# Nanobody variants against a bacterial DUF503 protein

The target was a bacterial DUF503 domain-containing protein.

Target sequence: MAKMVILIGKIRVRLPYVHSLKEKRKTVKTLTARIIRHHGASVREVGAQELLQMMEIGFSLTTLSEMEARDMVYRIEQTIWNTIESEGELIKYETQCILPKVREN

Starting nanobody, numbered sequentially along the chain: QVQLVESGGGLVQAGGSLRLSCGASGTTSGITYMGWYRQASGKQRELVASIFIDGNANYADSVKGRFTISRDNAKNTVYLQMNSLKPEDTAVYYCKANQLLDGRVTPYWGQGTQVTVSS

Computed backbone of the complex, before any changes:
């Protein structure tokens, strides 16, 4: 049975070889754009903006089941490492599924 | 909990070969990513090679054509075949695995195995 399931998540990545804010912003922009394009998520940097060697990204997207949401967590993990594989380390990636109430008449 | 145990490190002459293994034990369902990192004395830890559960692999430029990563998903074991070894490959090699459970990806690290390549 299809349901509206909202997947939300937070991604924390360490960037040990980044030495300028310009270089960090490029990596943040690349990862953010790929998650939006490949997965249709709403994505924003949500922390660590002043740290050269850390990024925090928050995202949300709509899915039709908890199973689809779980699959999306896996696919977003692949996008993360394909983007940062040689430059960074995934420190934390946590998600939640939210089953919103909808009004029925 | 996942425990990672590396084996296969040691001393080898330049031009030689070694095969590293890393086995995962404990609650091993949901392991999506396994990989090898290395840290030479006085340097930052760097990715050597990694492999996702679907078989897609990545390699650092410095090891392409010399090293091969593979995995046995049934055994939750990752291998690194290292050929044409150079003194610059000397480092502690760490196994890493990511586990996806209950919407959380948790990284796990092994204790490391020393690889020393003499000239």
């Amino acid at each position: 049975m299809a349901k509206m399931v909202i997947l939300i998540g937070k991604i924390r990545v360490r960037l040990p070889y980044v030495h300028s804010l310009k270089e960090k912003r490029k990596t943040v922009k690349t990862l953010t754009a790929r998650i939006i394009r490949h997965h249709g998520a709403s994505v924003r940097e949500v922390g660590a903006q002043e740290l050269l060697q850390m990024m925090e990204i928050g995202f949300s997207l709509t899915t039709l089941s908890e199973m689809e949401a779980r699959d999306m967590v896996y696919r977003i993990e692949q996008t993360i490492w394909n983007t940062i594989e040689s430059e960074g380390e995934l420190i934390k990636y946590e998600t939640q599924c939210i089953l919103p109430k909808v009004r029925e008449n | 909990q996942v425990q990672l145990v590396e084996s296969g490190g040691g001393l080898v002459q330049a031009g030689g070969s070694l095969r590293l293994s890393c086995g995962a034990s404990g609650t091993t369902s949901g392991i999506t990513y396994m990989g090898w990192y290395r840290q030479a004395s006085g340097k930052q830890r760097e990715l050597v090679a990694s492999i996702f559960i679907d078989g897609n692999a990545n390699y650092a430029d410095s090891v392409k054509g010399r090293f091969t990563i593979s995995r046995d998903n049934a055994k939750n074991t990752v291998y690194l075949q290292m050929n044409s070894l150079k003194p610059e490959d000397t480092a502690v090699y760490y196994c890493k695995a990511n586990q996806l459970l209950d919407g959380r990806v948790t990284p796990y690290w092994g204790q490391g195995t020393q690889v020393t390549v003499s000239s």

All structures and outcomes here were computed, and none was confirmed by experiment.

## Variant 1: L100G

L100G, in the binder's CDR3, ranked worse than the starting design, the first baseline. The leucine had rested against target V73 and Y74, and the variant could not be placed reliably. Glycine removes a hydrophobic side chain and loosens the backbone, and either change may have cost the loop its hold.

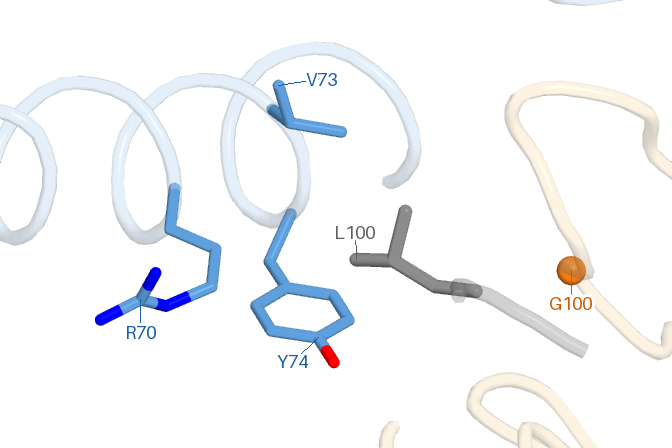
L100G near target R70, V73 and Y74, with the old side chain gray, the new one orange and target residues blue. Only one of the repeated predictions is pictured each time, with dashes for its possible hydrogen bonds; the text goes by what most predictions agree on, which may be fewer bonds.

## Variant 2: Y33E, F52L and D54W

Combining Y33E in CDR1 with F52L and D54W in CDR2 gave a poorer predicted binder. Binder Y33 had touched target W81, F52 had covered the helix at Y74, E77, Q78 and W81, and D54 had hydrogen-bonded to Q78. No dependable complex emerged. Losing aromatic packing and a polar contact together was a plausible cause, though no single edit could be blamed.

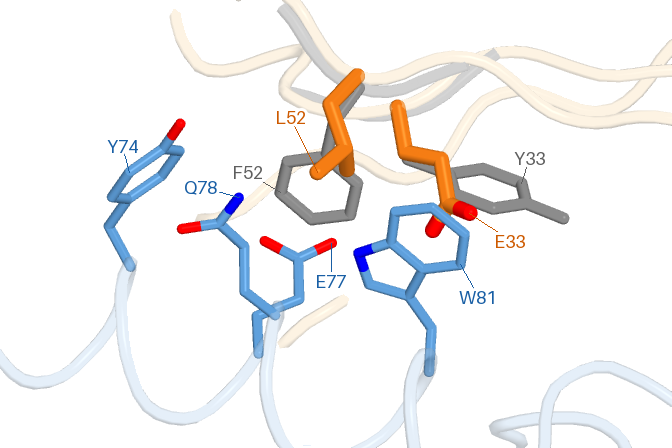
F52L and Y33E, overlaid on the earlier pose, with target Y74, E77, Q78 and W81.

## Variant 3: R104D

Predicted affinity rose with R104D in CDR3. The arginine had formed a salt bridge with target E94, whereas the aspartate paired with K92 on the same strand. The nanobody repositioned: binder G103 gained a backbone hydrogen bond with target Y93, and binder L100 left V73 and Y74 for Y93. The charge reversal seemed to favor a different alignment along the strand. This variant became the baseline.

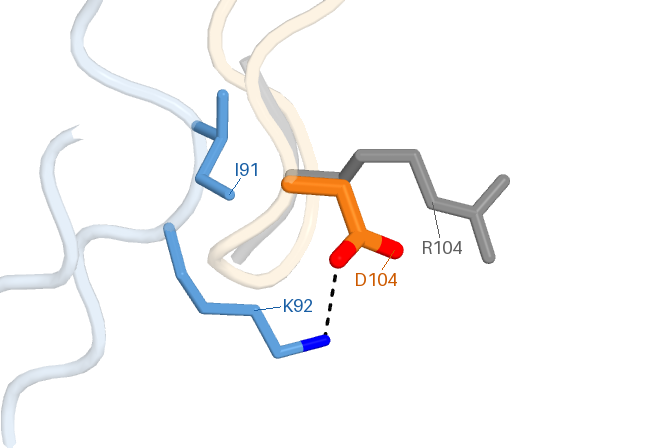
R104D beside target I91 and K92, with the old binder overlaid on the new pose.

## Variant 4: N58I and N98G

N58I in CDR2 and N98G in CDR3 together ranked far better. Binder position 58 exchanged a hydrogen bond to target N82 for packing against W81, while position 98 lost its own contact with W81. The binder moved again, bringing its T32 back against target Y74. Isoleucine suits a tryptophan's broad nonpolar face, which may explain the gain, but neither edit was isolated. Both entered the baseline.

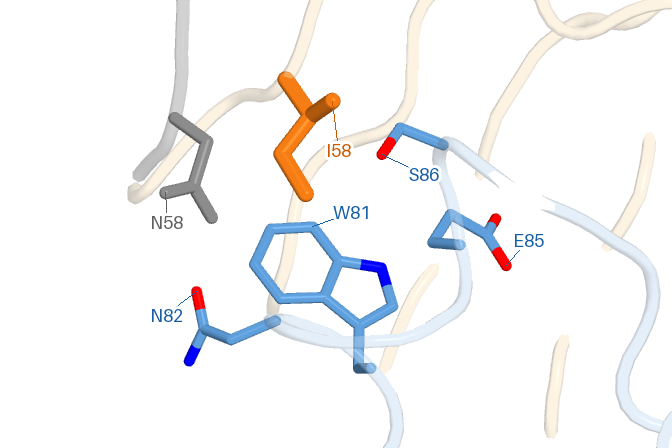
N58I with target W81, N82, E85 and S86.

## Variant 5: I53F and G103R

I53F in CDR2 with G103R in CDR3 was predicted to be strongly deleterious. Binder I53 had leaned on target Y74, and G103 had hydrogen-bonded through its backbone to target T95. The variant's placement was uncertain. The larger ring might have crowded Y74, or arginine might have strained a turn that favored glycine.

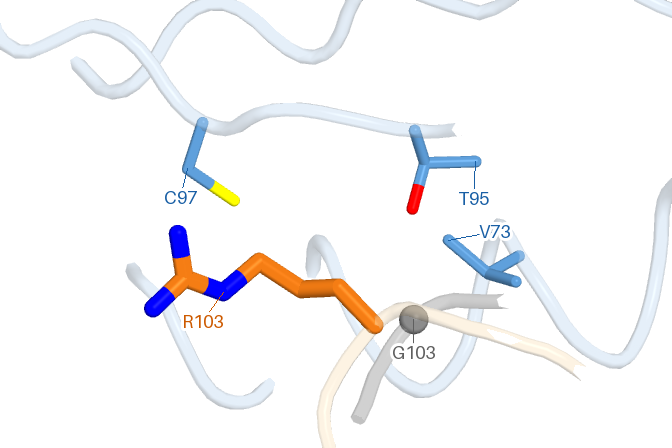
G103R with target V73, T95 and C97.

## Variant 6: Y33L, F52W and D54L

Predicted affinity fell sharply with Y33L in CDR1 plus F52W and D54L in CDR2. Binder L33 still touched target W81. In a shifted complex, binder W52 kept Q78 and W81 but lost Y74 and E77, and L54 lay against Y74 instead of hydrogen-bonding to Q78. The added hydrophobic bulk apparently fitted this partly polar helix less well.

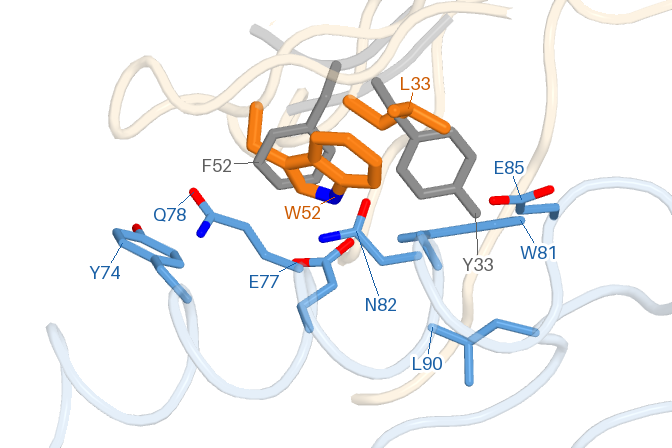
F52W and Y33L among target Y74, E77, Q78, W81 and E85.

## Variant 7: K96Y and V105F

The CDR3 pair K96Y and V105F ranked far worse. Binder position 96 gave up a salt bridge with target E85 to touch W81. F105 kept the valine's contacts with target E77 and Y93, including the backbone pairing with Y93, and also reached L90. Binder L47 and S50, however, lost contacts with target E85 and W81, respectively. The new aromatic packing probably did not repay these losses.

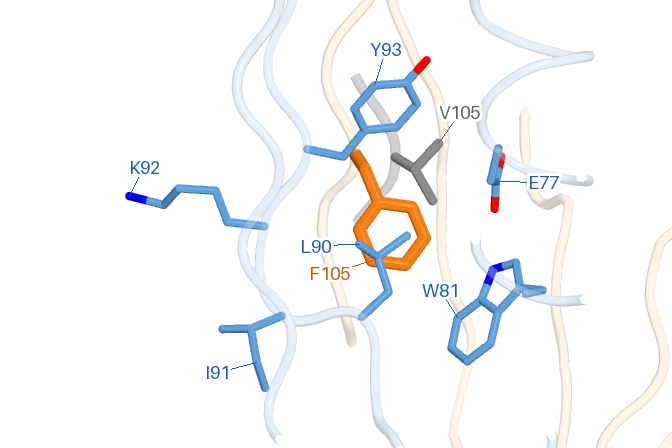
V105F with target E77, W81, L90 and Y93.

## Variant 8: N56D and V105A

N56D in CDR2 and V105A in CDR3 were together expected to hurt greatly. Binder N56 had lain against target W81, and V105 against E77 and Y93. The prediction offered no trustworthy arrangement. Alanine would fill less of the space between helix and strand, while aspartate would add negative charge near an already acidic helix.

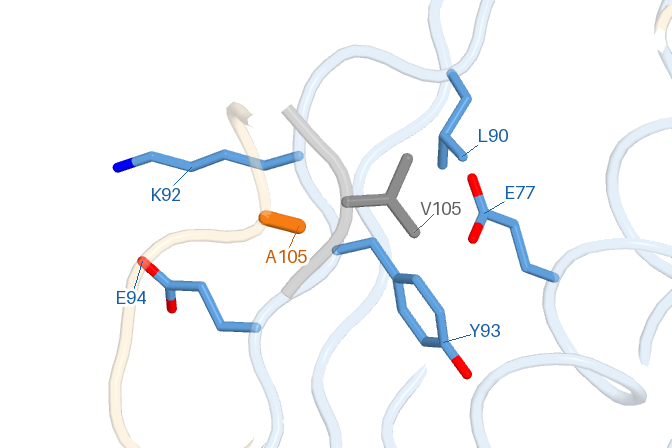
V105A with target E77, L90, K92, Y93 and E94.

## Variant 9: T32K and D54H

T32K in CDR1 with D54H in CDR2 made a much poorer predicted binder. Binder T32 had touched target Y74 and hydrogen-bonded to E77, while D54 had bonded to Q78. No reliable docking remained. Although lysine complements glutamate in charge, these closely set positions may have needed short polar side chains.

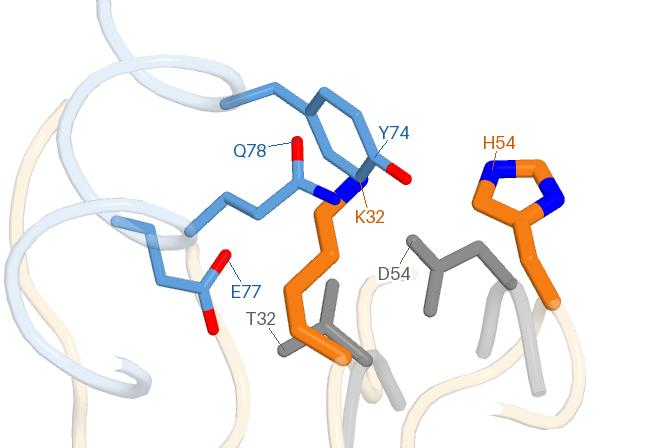
T32K and D54H, overlaid on the earlier pose, near target Y74, E77 and Q78.

## Variant 10: Y33R

On its own, Y33R in CDR1 ranked far worse. The arginine kept the tyrosine's contact with target W81 and added a hydrogen bond to N82 and a salt bridge with E85. Yet the binder shifted, its T32 leaving target Y74 and its framework R45 losing a backbone hydrogen bond to Y17. The local contacts looked favorable and did not explain the drop.

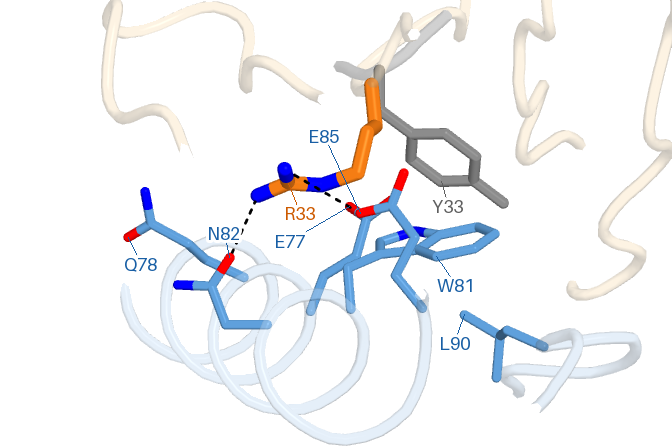
Y33R with target E77, W81, N82 and E85.

## Variant 11: G103N and D104N

G103N and D104N, neighbors in CDR3, lowered predicted affinity. In this baseline, binder D104 sat beside the similarly charged target E94. Asparagine removed that repulsion while keeping the packing and a hydrogen bond to the target's T95 backbone. Binder position 103, however, lost its backbone-to-backbone bond with T95, which may have outweighed the relief.

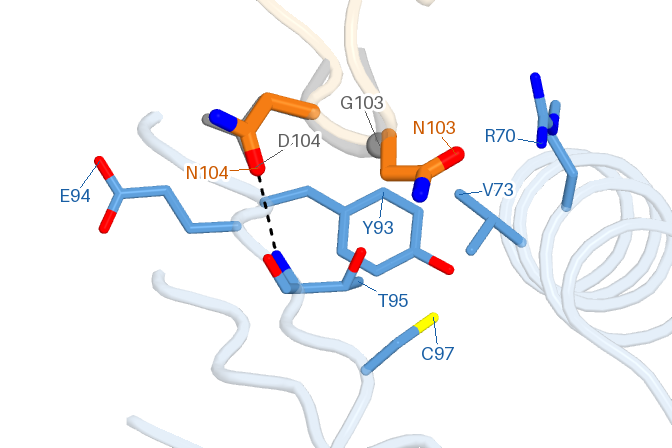
G103N and D104N near target Y93, E94 and T95.

## Variant 12: S50R, L100F and V105I

S50R in CDR2, joined by L100F and V105I in CDR3, was predicted to be highly deleterious. Binder S50 had hydrogen-bonded to target W81 and E85, L100 had met V73 and Y74, and V105 had met E77 and Y93. The resulting complex was too uncertain to interpret. Every edit enlarged an interface side chain, so crowding was a reasonable guess.

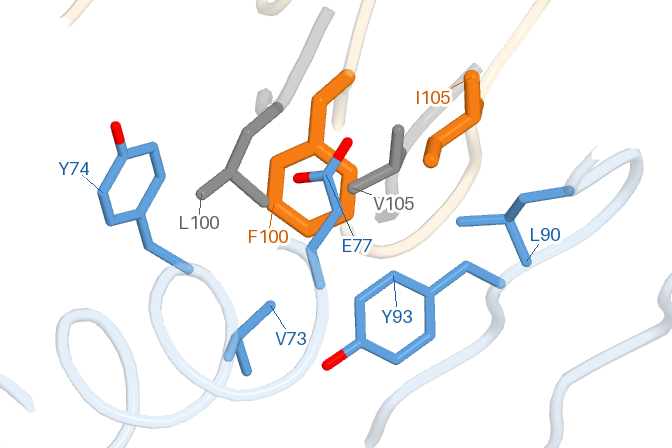
V105I and L100F with target V73, Y74, E77, L90 and Y93.

## Variant 13: T32S and V105A

Predicted affinity dropped steeply with T32S in CDR1 and V105A in CDR3. Both original residues had touched target E77, with binder T32 also against Y74 and V105 against Y93. The variant found no convincing position. Serine retains a hydroxyl, but both edits remove branching and nonpolar surface, suggesting that close fit mattered here.

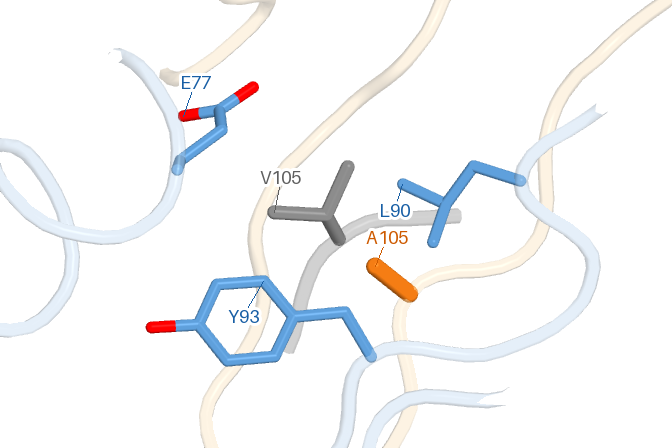
V105A, overlaid on the earlier pose, with target E77, L90 and Y93.

## Variant 14: Y33R, I53L and G98N

Y33R in CDR1, I53L in CDR2 and the reversion G98N in CDR3 together ranked better. Binder R33 touched target W81, as tyrosine had. L53 stayed against Y74 and added a backbone hydrogen bond to it, while N98 regained W81 and hydrogen-bonded to E89. The binder reseated, allowing its D54 to bond to target Y74 too.

Because Y33R alone had been expected to hurt, the gain presumably depended on one or both accompanying edits. All three entered the baseline.

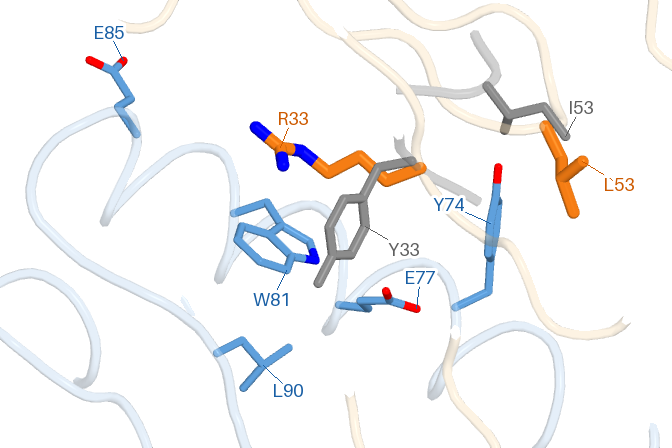
Y33R and I53L with target Y74, E77, W81 and E85.

## Variant 15: R33Y and F52L

R33Y in CDR1 with F52L in CDR2 ranked far worse. Binder position 33 still touched target W81, and position 52 still touched Q78 and W81. The nanobody moved, however, and its D54 lost the hydrogen bonds to target Y74. Leucine may have supported the arrangement less well than a flat ring, though the return to tyrosine could also have contributed.

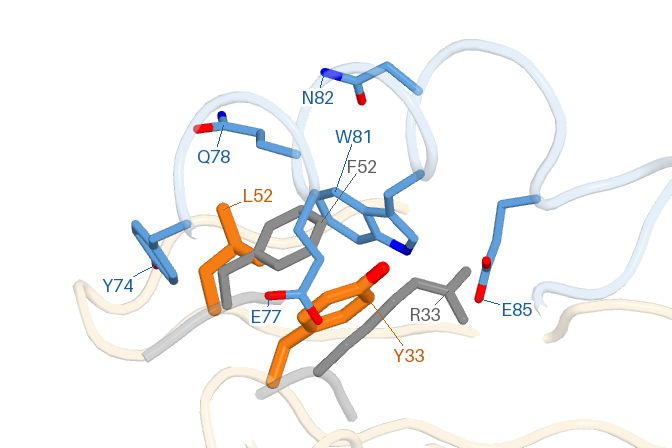
F52L and R33Y with target Y74, Q78 and W81.

## Variant 16: S29F

S29F in CDR1 was predicted to be neutral. Neither serine nor phenylalanine made a lasting contact with the target, so the ring apparently had nothing to engage. The baseline kept serine.

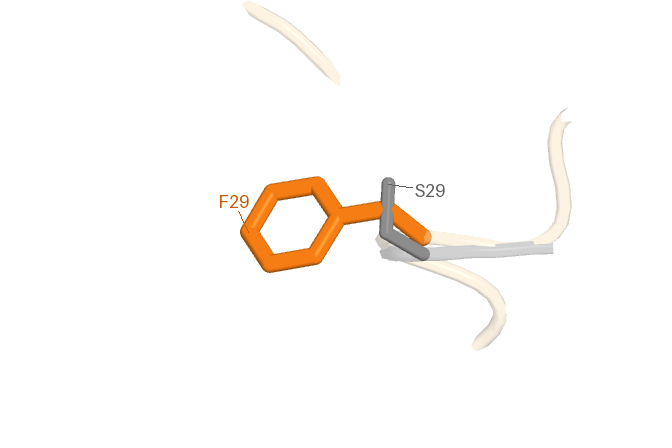
S29F, with no target residue near enough to be drawn.

## Variant 17: D104S and V105I

The CDR3 edits D104S and V105I yielded a far poorer predicted binder. In this baseline, binder D104 formed a salt bridge with target K92, and V105 lay along L90, I91 and K92, pairing backbones with I91. The variant could not be docked with confidence. Serine removed the charge and isoleucine added bulk, and either could have unsettled the strand pairing.

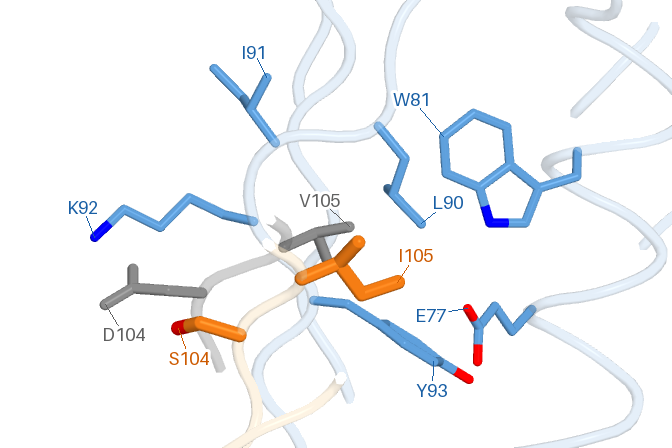
V105I and D104S, overlaid on the earlier pose, with target L90, I91, K92 and Y93.

## The final design and what the target favors

Variant 14 was the best overall, ranking far above the start with a confidently predicted interface. It carried Y33R, I53L, N58I and R104D, with position 98 back at asparagine.

Final sequence: QVQLVESGGGLVQAGGSLRLSCGASGTTSGITRMGWYRQASGKQRELVASIFLDGNAIYADSVKGRFTISRDNAKNTVYLQMNSLKPEDTAVYYCKANQLLDGDVTPYWGQGTQVTVSS

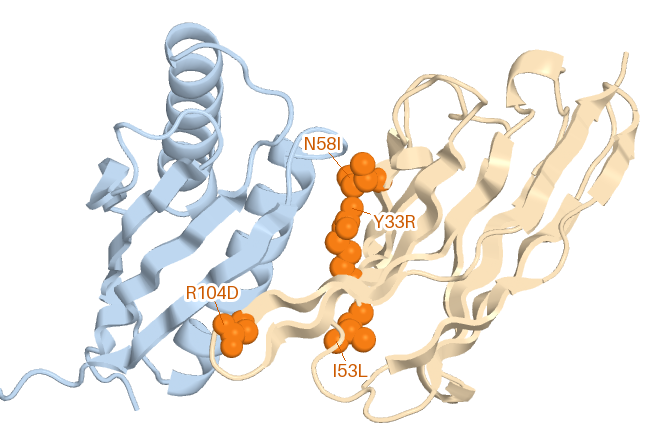
The final complex, with the target pale blue, the binder pale orange and side chains that differ from the start as orange spheres.

The predictions favored a binder that gripped both the target's helix, from Y74 to N82, and its neighboring strand, from E89 to Y93. On the helix, they favored phenylalanine at binder position 52 against Q78 and W81, with R33 and N98 also meeting W81. Short polar residues T32, D54 and N56 supplied hydrogen bonds to target E77, Y74 and Q78. Aliphatic L53 and I58 sat against target Y74 and N82, and framework Q44 and L47 extended the interface to Y17 and E85.

Along the strand, the predictions favored backbone pairing through binder G103 and V105, leucine at 100 against target Y93, and complementary charges: binder D104 with target K92, and binder K96 with target E89. Every variant that replaced T32, F52, D54, G103 or V105 ranked worse, although each carried other edits as well.

The predictions argued against stripping the side chain from position 100, resizing V105, putting bulky residues at 54, or introducing R33 without its accompanying edits. Extra local contacts were a poor guide when the whole binder shifted, and hydrophobic bulk away from the interface brought no predicted gain.